# Designing a minibinder against a HAD hydrolase

The target is a family IA HAD hydrolase from Bacillota.

Target sequence: MQNYKMVVFDCDGTLVDSAVMISMLYEGYRKMYPNRKPLPYEHFIPCYFQTDQENCVYLQIPPTDRERFEDICFHQHEKGIDNVKPFSGIDELLIELRTRGYALGIATSRSYDAFYELKNQLTREAFDSFSCIGVKDVVAHTKPAPDVLLYIMRQSGLLPEQLLFVGDSMNDALCAKAAGVAFVWAKWGRITEESLPCRYAVETPQELLTIL

Starting binder sequence: LIKFLRRLKKAGFSIEELEEAIEIVEEVIEEVEEAYEEAGGEDPDLQFLIEELRDLKSVLKVMKGVEELKEEKKN

Backbone model:
């Protein structure tokens, strides 16, 4: 019996279209290292799926340059903040789920500070709808480890079979599997051709309602 | 608000203190929400206050989660 009580969402690539971060890294790298051989834009696509530390290793950013690189990328982030928007239909989906009586949760690898930026990217009503917020700060291990979903279960008192996790990456799918939680592949935000292991797959936010 | 809340995290509150703070904020939210509805659900000052109180509650919950993680690591 499918008796979900809470729908849990990832942020980047699921609620908000964060792919603009790729172009910000691309431009920041070019500004930081004008004397290095130029890298094509496609070289930066994997960075979307990696931590900041992994990106520094991947892009060969020495530890002594990290603070300066972060400052340059922060400047590019400020330029790009107006371009990070929710995917079409997200605000409406979140409100409709609450109207149907579902609890809403967040399971993100963002820190709380980065999660809080979502306040400016959703309507206030939609932003306020999340009752359980799992961020990097409250777990020992980020996705693909199950920690963030286990945290949400502790906060909500719900069992794994009562949660539905909606995400866009292999880390999300593996996190759900490790936690025993049904995974919905949110295909509307994909930027690669890789298929994900999932219980459900939906092309639009509204299609999620057909599962529930 | 975030700079202020980071300074609160540095001050080092117990889980019990954070639970009490969350409960108090929830009670204040309920009272302000009642006043907001009595005003016809259109008072922008009350709406702003409700939003700020909800943000504070969210930060307090995260601070509590951080302290709970510290307790887990000790065991």
């Amino acid at each position: 019996m499918q008796n979900y009580k809470m729908v849990v969402f990832d942020c980047d690539g699921t609620l908000v279209d964060s792919a603009v971060m790729i172009s910000m890294l691309y431009e920041g790298y070019r500004k930081m290292y004008p004397n290095r051989k130029p890298l094509p834009y496609e070289h930066f696509i994997p960075c979307y799926f990696q931590t900041d530390q992994e990106n520094c290793v991947y892009l060969q950013i020495p530890p002594t340059d990290r603070e300066r690189f972060e400052d340059i990328c922060f400047h590019q982030h400020e330029k790009g903040i107006d371009n990070v928007k929710p995917f079409s239909g997200i605000d409406e989906l979140l409100i409709e789920l609450r109207t149907r009586g579902y609890a809403l949760g967040i399971a993100t690898s963002r820190s709380y500070d980065a999660f809080y930026e979502l306040k400016n990217q959703l309507t206030r009503e939609a932003f306020d709808s999340f009752s359980c917020i799992g961020v990097k700060d409250v777990v020992a291990h980020t996705k693909p480890a199950p920690d963030v979903l286990l945290y949400i279960m502790r906060q909500s008192g719900l069992l794994p079979e009562q949660l539905l996790f909606v995400g866009d990456s292999m880390n999300d799918a593996l996190c759900a599997k490790a936690a025993g939680v049904a995974f919905v592949w949110a295909k509307w935000g994909r930027i690669t051709e890789e298929s994900l292991p999932c219980r459900y797959a939906v092309e639009t936010p509204q299609e999620l309602l057909t599962i529930l | 608000l975030i700079k202020f809340l980071r300074r609160l995290k540095k001050a080092g509150f117990s889980i019990e203190e954070l639970e009490e703070a969350i409960e108090i904020v929830e009670e204040v939210i309920e009272e302000v929400e009642e006043a907001y509805e009595e005003a016809g659900g259109e008072d922008p000052d009350l709406q702003f206050l409700i939003e700020e109180l909800r943000d504070l509650k969210s930060v307090l919950k995260v601070m509590k989660g951080v302290e709970e993680l510290k307790e887990e690591k000790k065991n």

All structures and binding changes described here come from computational prediction, not from measurement.

## Along helix 3 and across to helix 1

Round 1 tests E51R/V66I. In helix 3 of the binder, Glu51 lies against the target's Arg124 and hydrogen-bonds to its backbone, while Val66 meets the target's Asp137. As a variant of the running best, here the starting design, E51R/V66I is a weaker predicted binder and is dropped. Both positions keep their contacts, but Arg51 puts a positive charge beside Arg124, so repulsion is a plausible cause.

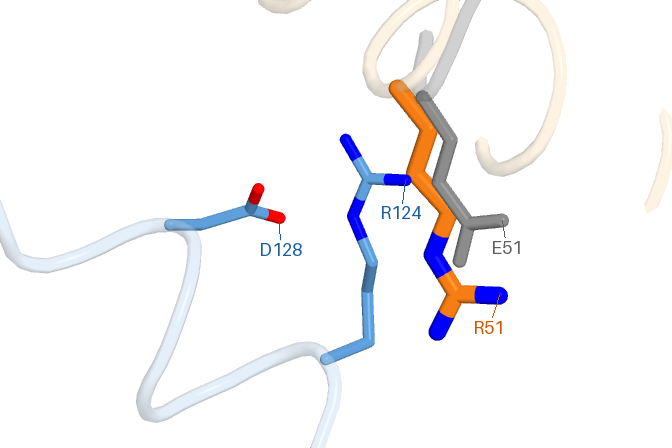
E51R beside the target's Arg124 and Asp128, with the old side chain gray, the new one orange and target residues blue. These views use one predicted model apiece and draw its polar contacts as dashes; the description keeps to bonds found in a majority of the models.

Round 2 tries E51Q/L69F, changing the binder's Glu51 again along with Leu69, which rests on the target's Val138, Val139 and Ala140. The pair likely disfavors complex formation strongly and is discarded. The binder cannot be placed reliably, so there are no new contacts to explain the loss.

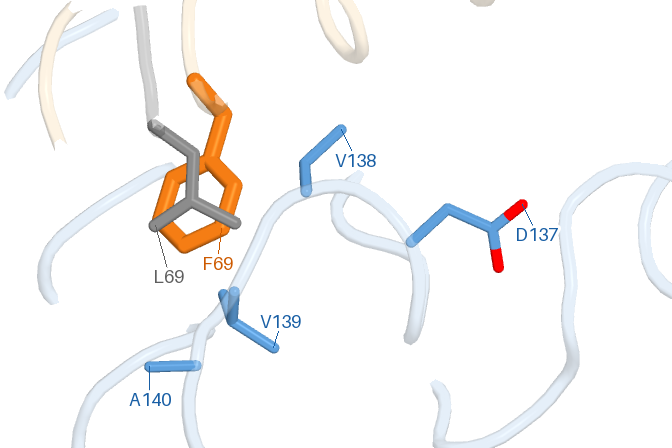
L69F near target residues Asp137 to Ala140.

Round 3 makes R6Y/L69M, pairing another replacement of the binder's Leu69 with one of Arg6, a helix 1 residue salt-bridged to the target's Asp113. When binding to the target is modelled, the variant binds far less strongly than the running best and is set aside. Its position is uncertain, though tyrosine cannot supply the charge that paired with Asp113.

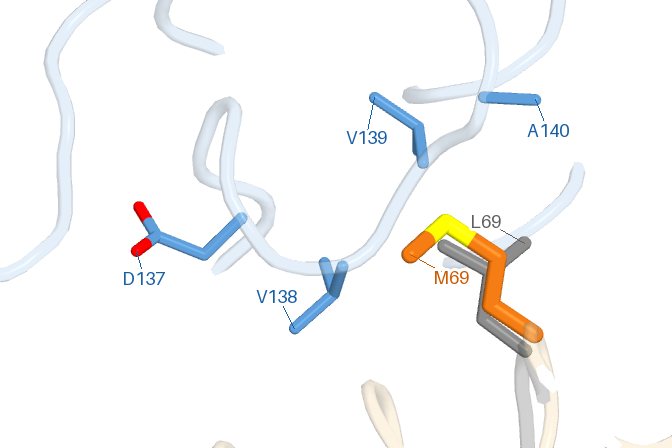
L69M near target residues Asp137 to Ala140.

## Around the target's Tyr112 and Tyr116

Round 4 tests D55Y/S58V in helix 3. The binder's Asp55 touches and hydrogen-bonds to the target's Tyr116 and forms salt bridges with Lys119 and Arg124, despite the like charge of nearby Asp128. The binder's Ser58 hydrogen-bonds to the target's Tyr112. On this prediction, D55Y/S58V would make binding much weaker, and it is dropped. No dependable arrangement emerges, perhaps because both a charge and a hydrogen-bonding partner are gone.

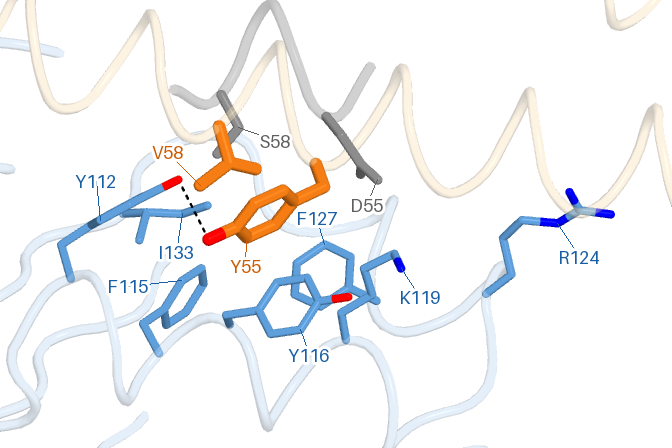
D55Y/S58V among the target's Tyr112, Tyr116, Lys119 and Arg124.

Round 5 introduces L1W/V62M. The binder's N-terminal Leu1 grazes the target's Tyr116, and its Val62, in helix 3, leans on Tyr112. With these mutations in place, predicted binding is far weaker than for the running best, which stays. The complex is too uncertain to show which larger side chain is responsible.

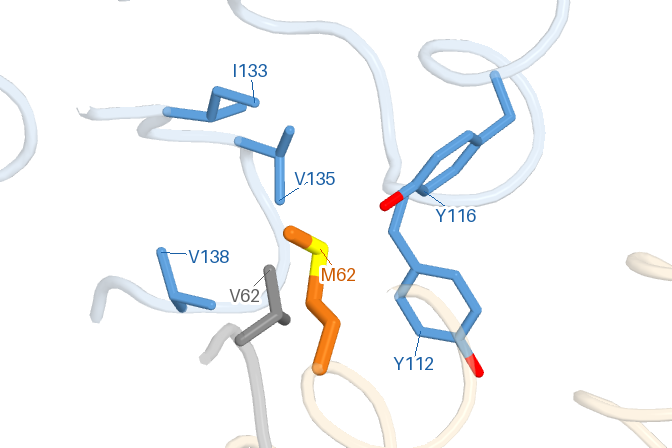
V62M near the target's Tyr112, Ile133 and Val138.

Round 6 tries L1M/D55F, revisiting the two binder residues just seen at the target's Tyr116. This variant is a much weaker predicted binder and is discarded. No trustworthy complex results, but an aromatic ring again replaces the carboxylate that paired with the target's Lys119 and Arg124.

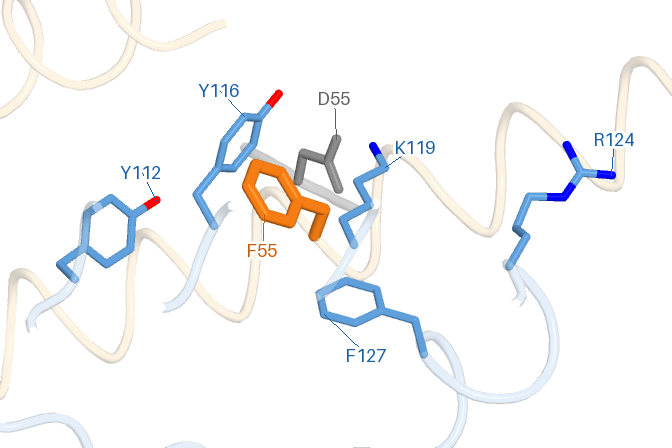
D55F near the target's Tyr116, Lys119 and Arg124.

Round 7 makes R6K/D55E/L69I, altering the binder's salt-bridging Arg6 and Asp55 and the leucine at the target's Val138 to Ala140. The trio likely disfavors complex formation heavily and is not kept. The binding mode is unresolved. Every charge is preserved, which suggests that length or shape matters at one or more of these sites.

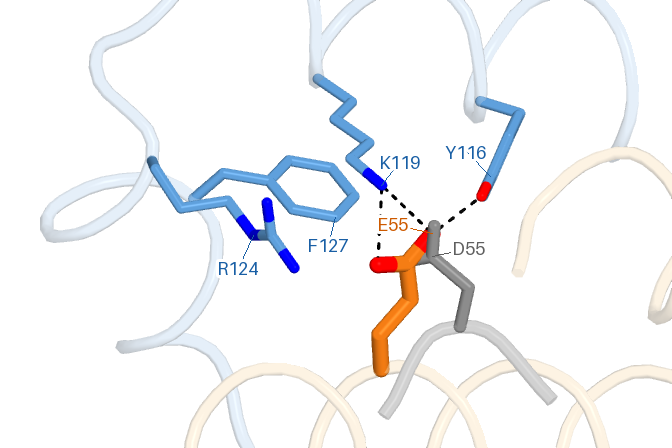
D55E near the target's Tyr116, Lys119 and Arg124.

Round 8 tests I2R/V59I/V62A. The binder's Ile2, in helix 1, touches the target's Tyr116, while Val59 and Val62, in helix 3, meet Tyr112. In the model, the variant binds far less strongly than the running best and is dropped. Its placement is unclear, though adding a charge and reshaping the nonpolar surface could both disturb the fit against the rings.

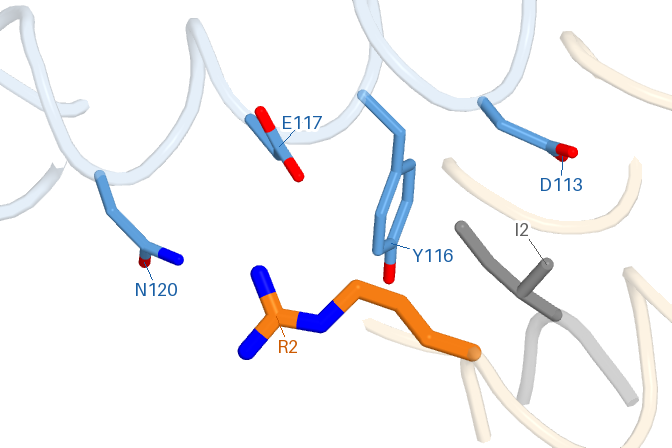
I2R near the target's Asp113, Tyr116, Glu117 and Asn120.

## The middle of helix 3

Round 9 introduces R54Y/K61R. The binder's Arg54 lies against the target's Asp128 in a salt bridge, and its Lys61 only brushes the target's Ser131 and Tyr151. On this prediction, binding would be much weaker, so the running best stands. No reliable structure is available, but losing the charge opposite Asp128 may contribute.

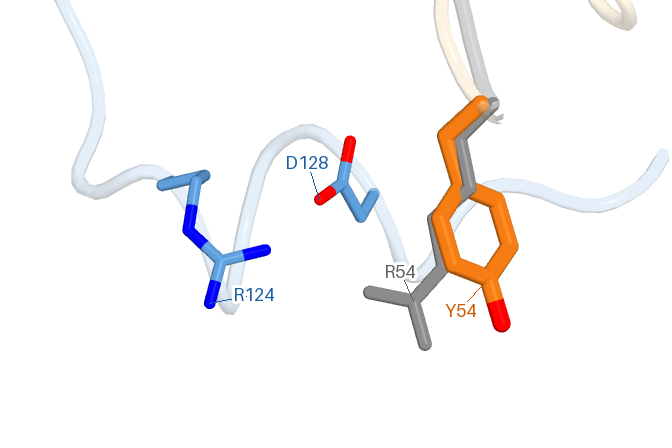
R54Y beside the target's Arg124 and Asp128.

Round 10 tries S58Q/V62I, changing two binder residues that contact the target's Tyr112. With S58Q/V62I in place, predicted binding is stronger, and this becomes the running best. Gln58 keeps the hydrogen bond and now lies against the target's Tyr112, Phe127 and Ile133, while Ile62 reaches Val138 as well as Tyr112. The larger side chains probably fill unused space, though their contributions cannot be separated.

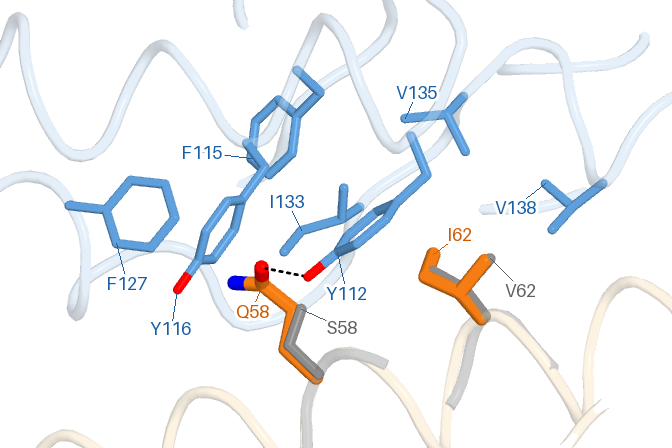
S58Q/V62I among the target's Tyr112, Phe127, Ile133 and Val138.

## The N-terminus and the charged contacts

Round 11 tests L1E/R54Y. The binder's Leu1 now has no lasting contact, and Arg54 still pairs with the target's Asp128. The variant is a weaker predicted binder than the running best and is dropped. Glu1 finds no partner, and Tyr54 touches Asp128 without a salt bridge. That loss may outweigh new helix 1 contacts with the target's Tyr112, Asp113 and Asp137.

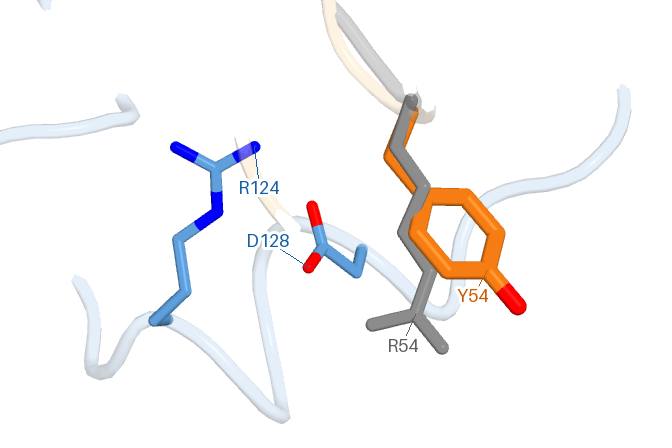
R54Y beside the target's Arg124 and Asp128.

Round 12 makes L1A/R54K/L69F, changing the same two binder residues and the leucine at the target's Val138 to Ala140. The combination likely disfavors complex formation strongly and is discarded. Ala1 touches the target's Tyr116, Lys54 keeps the salt bridge and Phe69 keeps leucine's partners, while the binder's Ile62 shifts from the target's Val138 to Ile133. These contacts do not explain so large a loss.

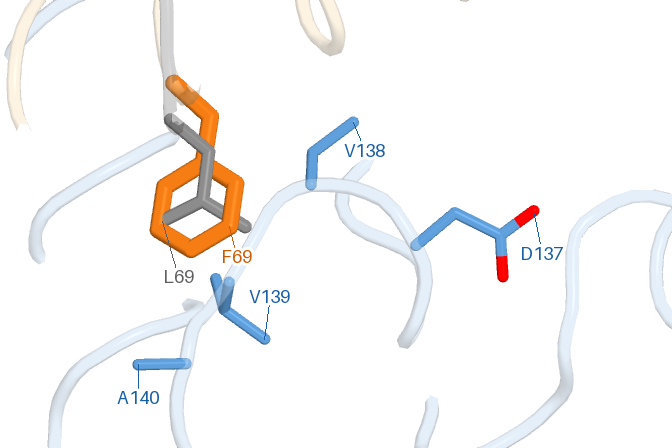
L69F near target residues Asp137 to Ala140.

Round 13 tries L1E/E72F, replacing the binder's unengaged Leu1 and its Glu72, which forms a salt bridge from helix 3 to the target's Arg154. In the model, the variant binds about as strongly as the running best, which is retained. Neither new residue holds a contact, although the binder's Leu5 now meets the target's Tyr112. The Arg154 bridge seems dispensable, and the tolerance of L1E points toward R54Y as the liability in round 11.

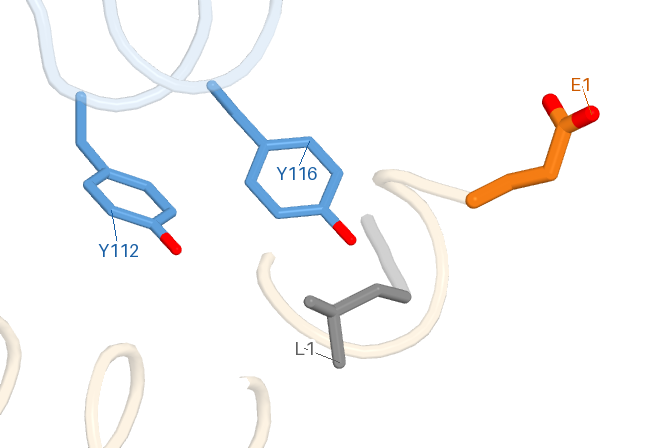
L1E near the target's Tyr112 and Tyr116.

Round 14 introduces D55E/I62V. The binder's Asp55 engages the target's Tyr116, Lys119 and Arg124, and its Ile62 touches Tyr112 and Val138. On this prediction, binding would be far weaker, and the pair is dropped. Glu55 keeps the hydrogen bond and salt bridges but no longer lies against Tyr116, and Val62 loses Val138. Although new polar contacts form elsewhere, the binder's Arg54 loses its bridge to the target's Asp128 and its Gln58 leaves Phe127. The longer acid and shorter hydrophobe may together loosen the fit.

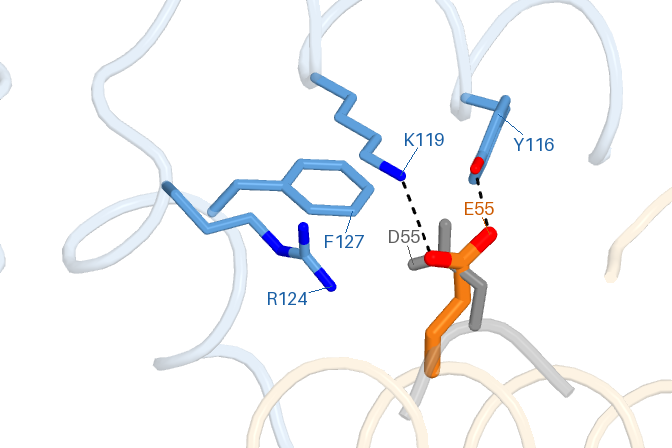
D55E near the target's Tyr116, Lys119, Arg124 and Phe127.

## Helix 1 and the margins of helix 3

Round 15 tests L1M/L5F, at the binder's N-terminus and in helix 1, where neither leucine holds a steady contact. With L1M/L5F in place, predicted binding is stronger, and both mutations are carried forward. Met1 lies against the target's Tyr116, and Phe5 against Tyr112 and Asp137. The binder's Ile2 and Lys9 also reach the target's Asp113 and Asp137, respectively. In helix 3, Gln58 trades the target's Tyr112, hydrogen bond included, for Phe115, and Ile62 loses Val138. Fuller coverage of the tyrosines by the binder's N-terminal end probably outweighs these losses.

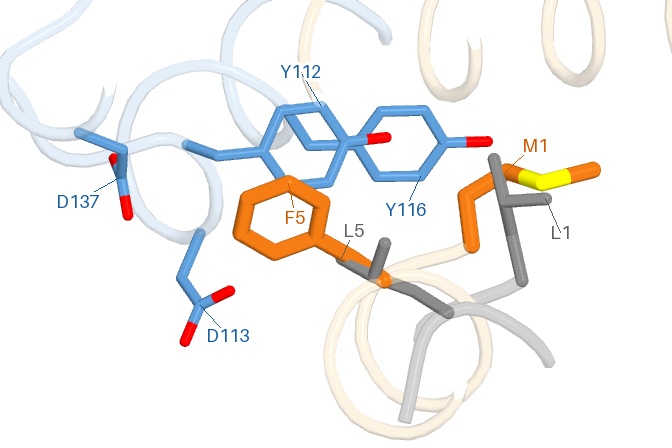
L1M/L5F near the target's Tyr112, Asp113, Tyr116 and Asp137.

Round 16 makes F4V/E51H/K64R. The binder's Phe4 (helix 1) and Lys64 (helix 3) lack persistent contacts, while Glu51 meets the target's Arg124. The variant is a stronger predicted binder and becomes the running best. Val4 remains unengaged, His51 preserves both contacts with Arg124, and Arg64 gains a hydrogen bond to the target's Gln155. That bond may help, but no mutation is tested alone.

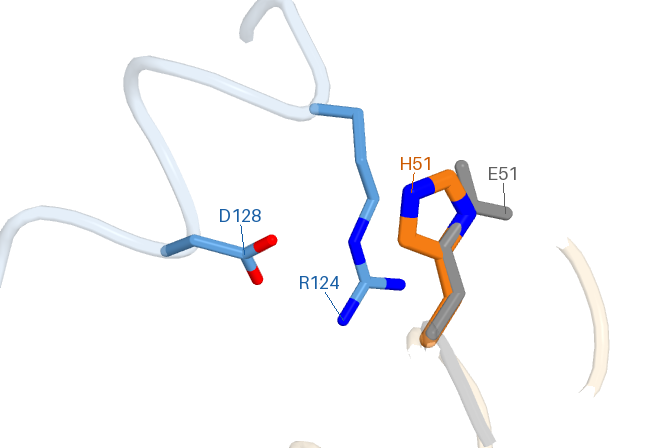
E51H beside the target's Arg124 and Asp128.

Round 17 tries Q58L/I62V/G65L in helix 3. The binder's Gln58 sits against the target's Phe115, Phe127 and Ile133, its Ile62 meets Tyr112, and its Gly65 skims Val138 and Tyr151. The set likely disfavors complex formation strongly and is discarded. The binder has no well-defined position, so the cause is uncertain, though leucine could crowd a space that glycine leaves open.

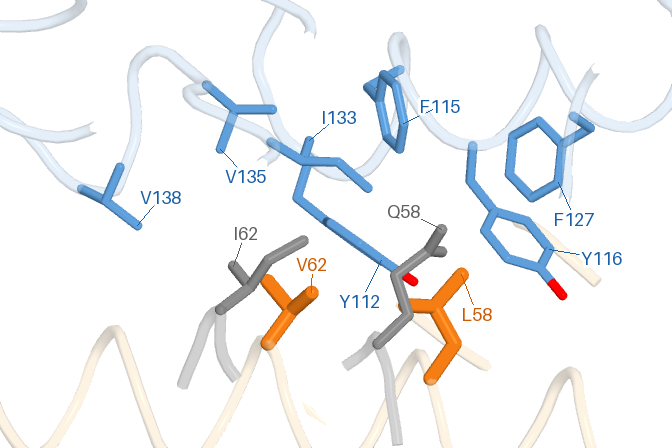
Q58L/I62V among the target's Tyr112, Phe115, Phe127, Ile133 and Val138.

## What the target wants from a binder

The best design comes from round 16 and carries L1M/F4V/L5F/E51H/S58Q/V62I/K64R. Its interface is confidently modelled, and it is predicted to bind far more strongly than the starting design.

Final binder sequence: MIKVFRRLKKAGFSIEELEEAIEIVEEVIEEVEEAYEEAGGEDPDLQFLIHELRDLKQVLKIMRGVEELKEEKKN

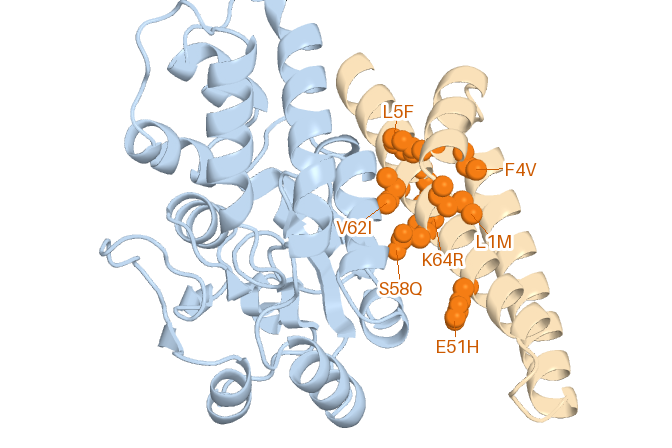
The final complex, with the target pale blue, the binder pale orange and side chains that differ from the start as orange spheres.

The predictions favor nonpolar coverage of the target's two tyrosines: the binder's Met1 and Ile2 at Tyr116, and its Phe5, Val59 and Ile62 at Tyr112. Glutamine suits binder position 58, reaching the target's Phe115, Phe127 and Ile133, and leucine suits position 69, against Val138 to Ala140.

Around these contacts, the predictions favor complementary charges: the binder's short, acidic Asp55 at the target's Lys119 and Arg124, its Arg54 at Asp128, and its Arg6 at Asp113. At the margins, the binder's His51 fits beside the target's Arg124, and its Arg64 and Glu68 hydrogen-bond to Gln155. The binder's Glu72 appears optional.

Because the mutations came in groups, the cautions are inferences. The predictions argue against arginine at binder position 51, aromatic rings at 54 or 55, and shrinking 62. Even conservative swaps deserve care, since every variant that replaces the binder's Arg6, Arg54, Asp55 or Leu69 is predicted to bind more weakly.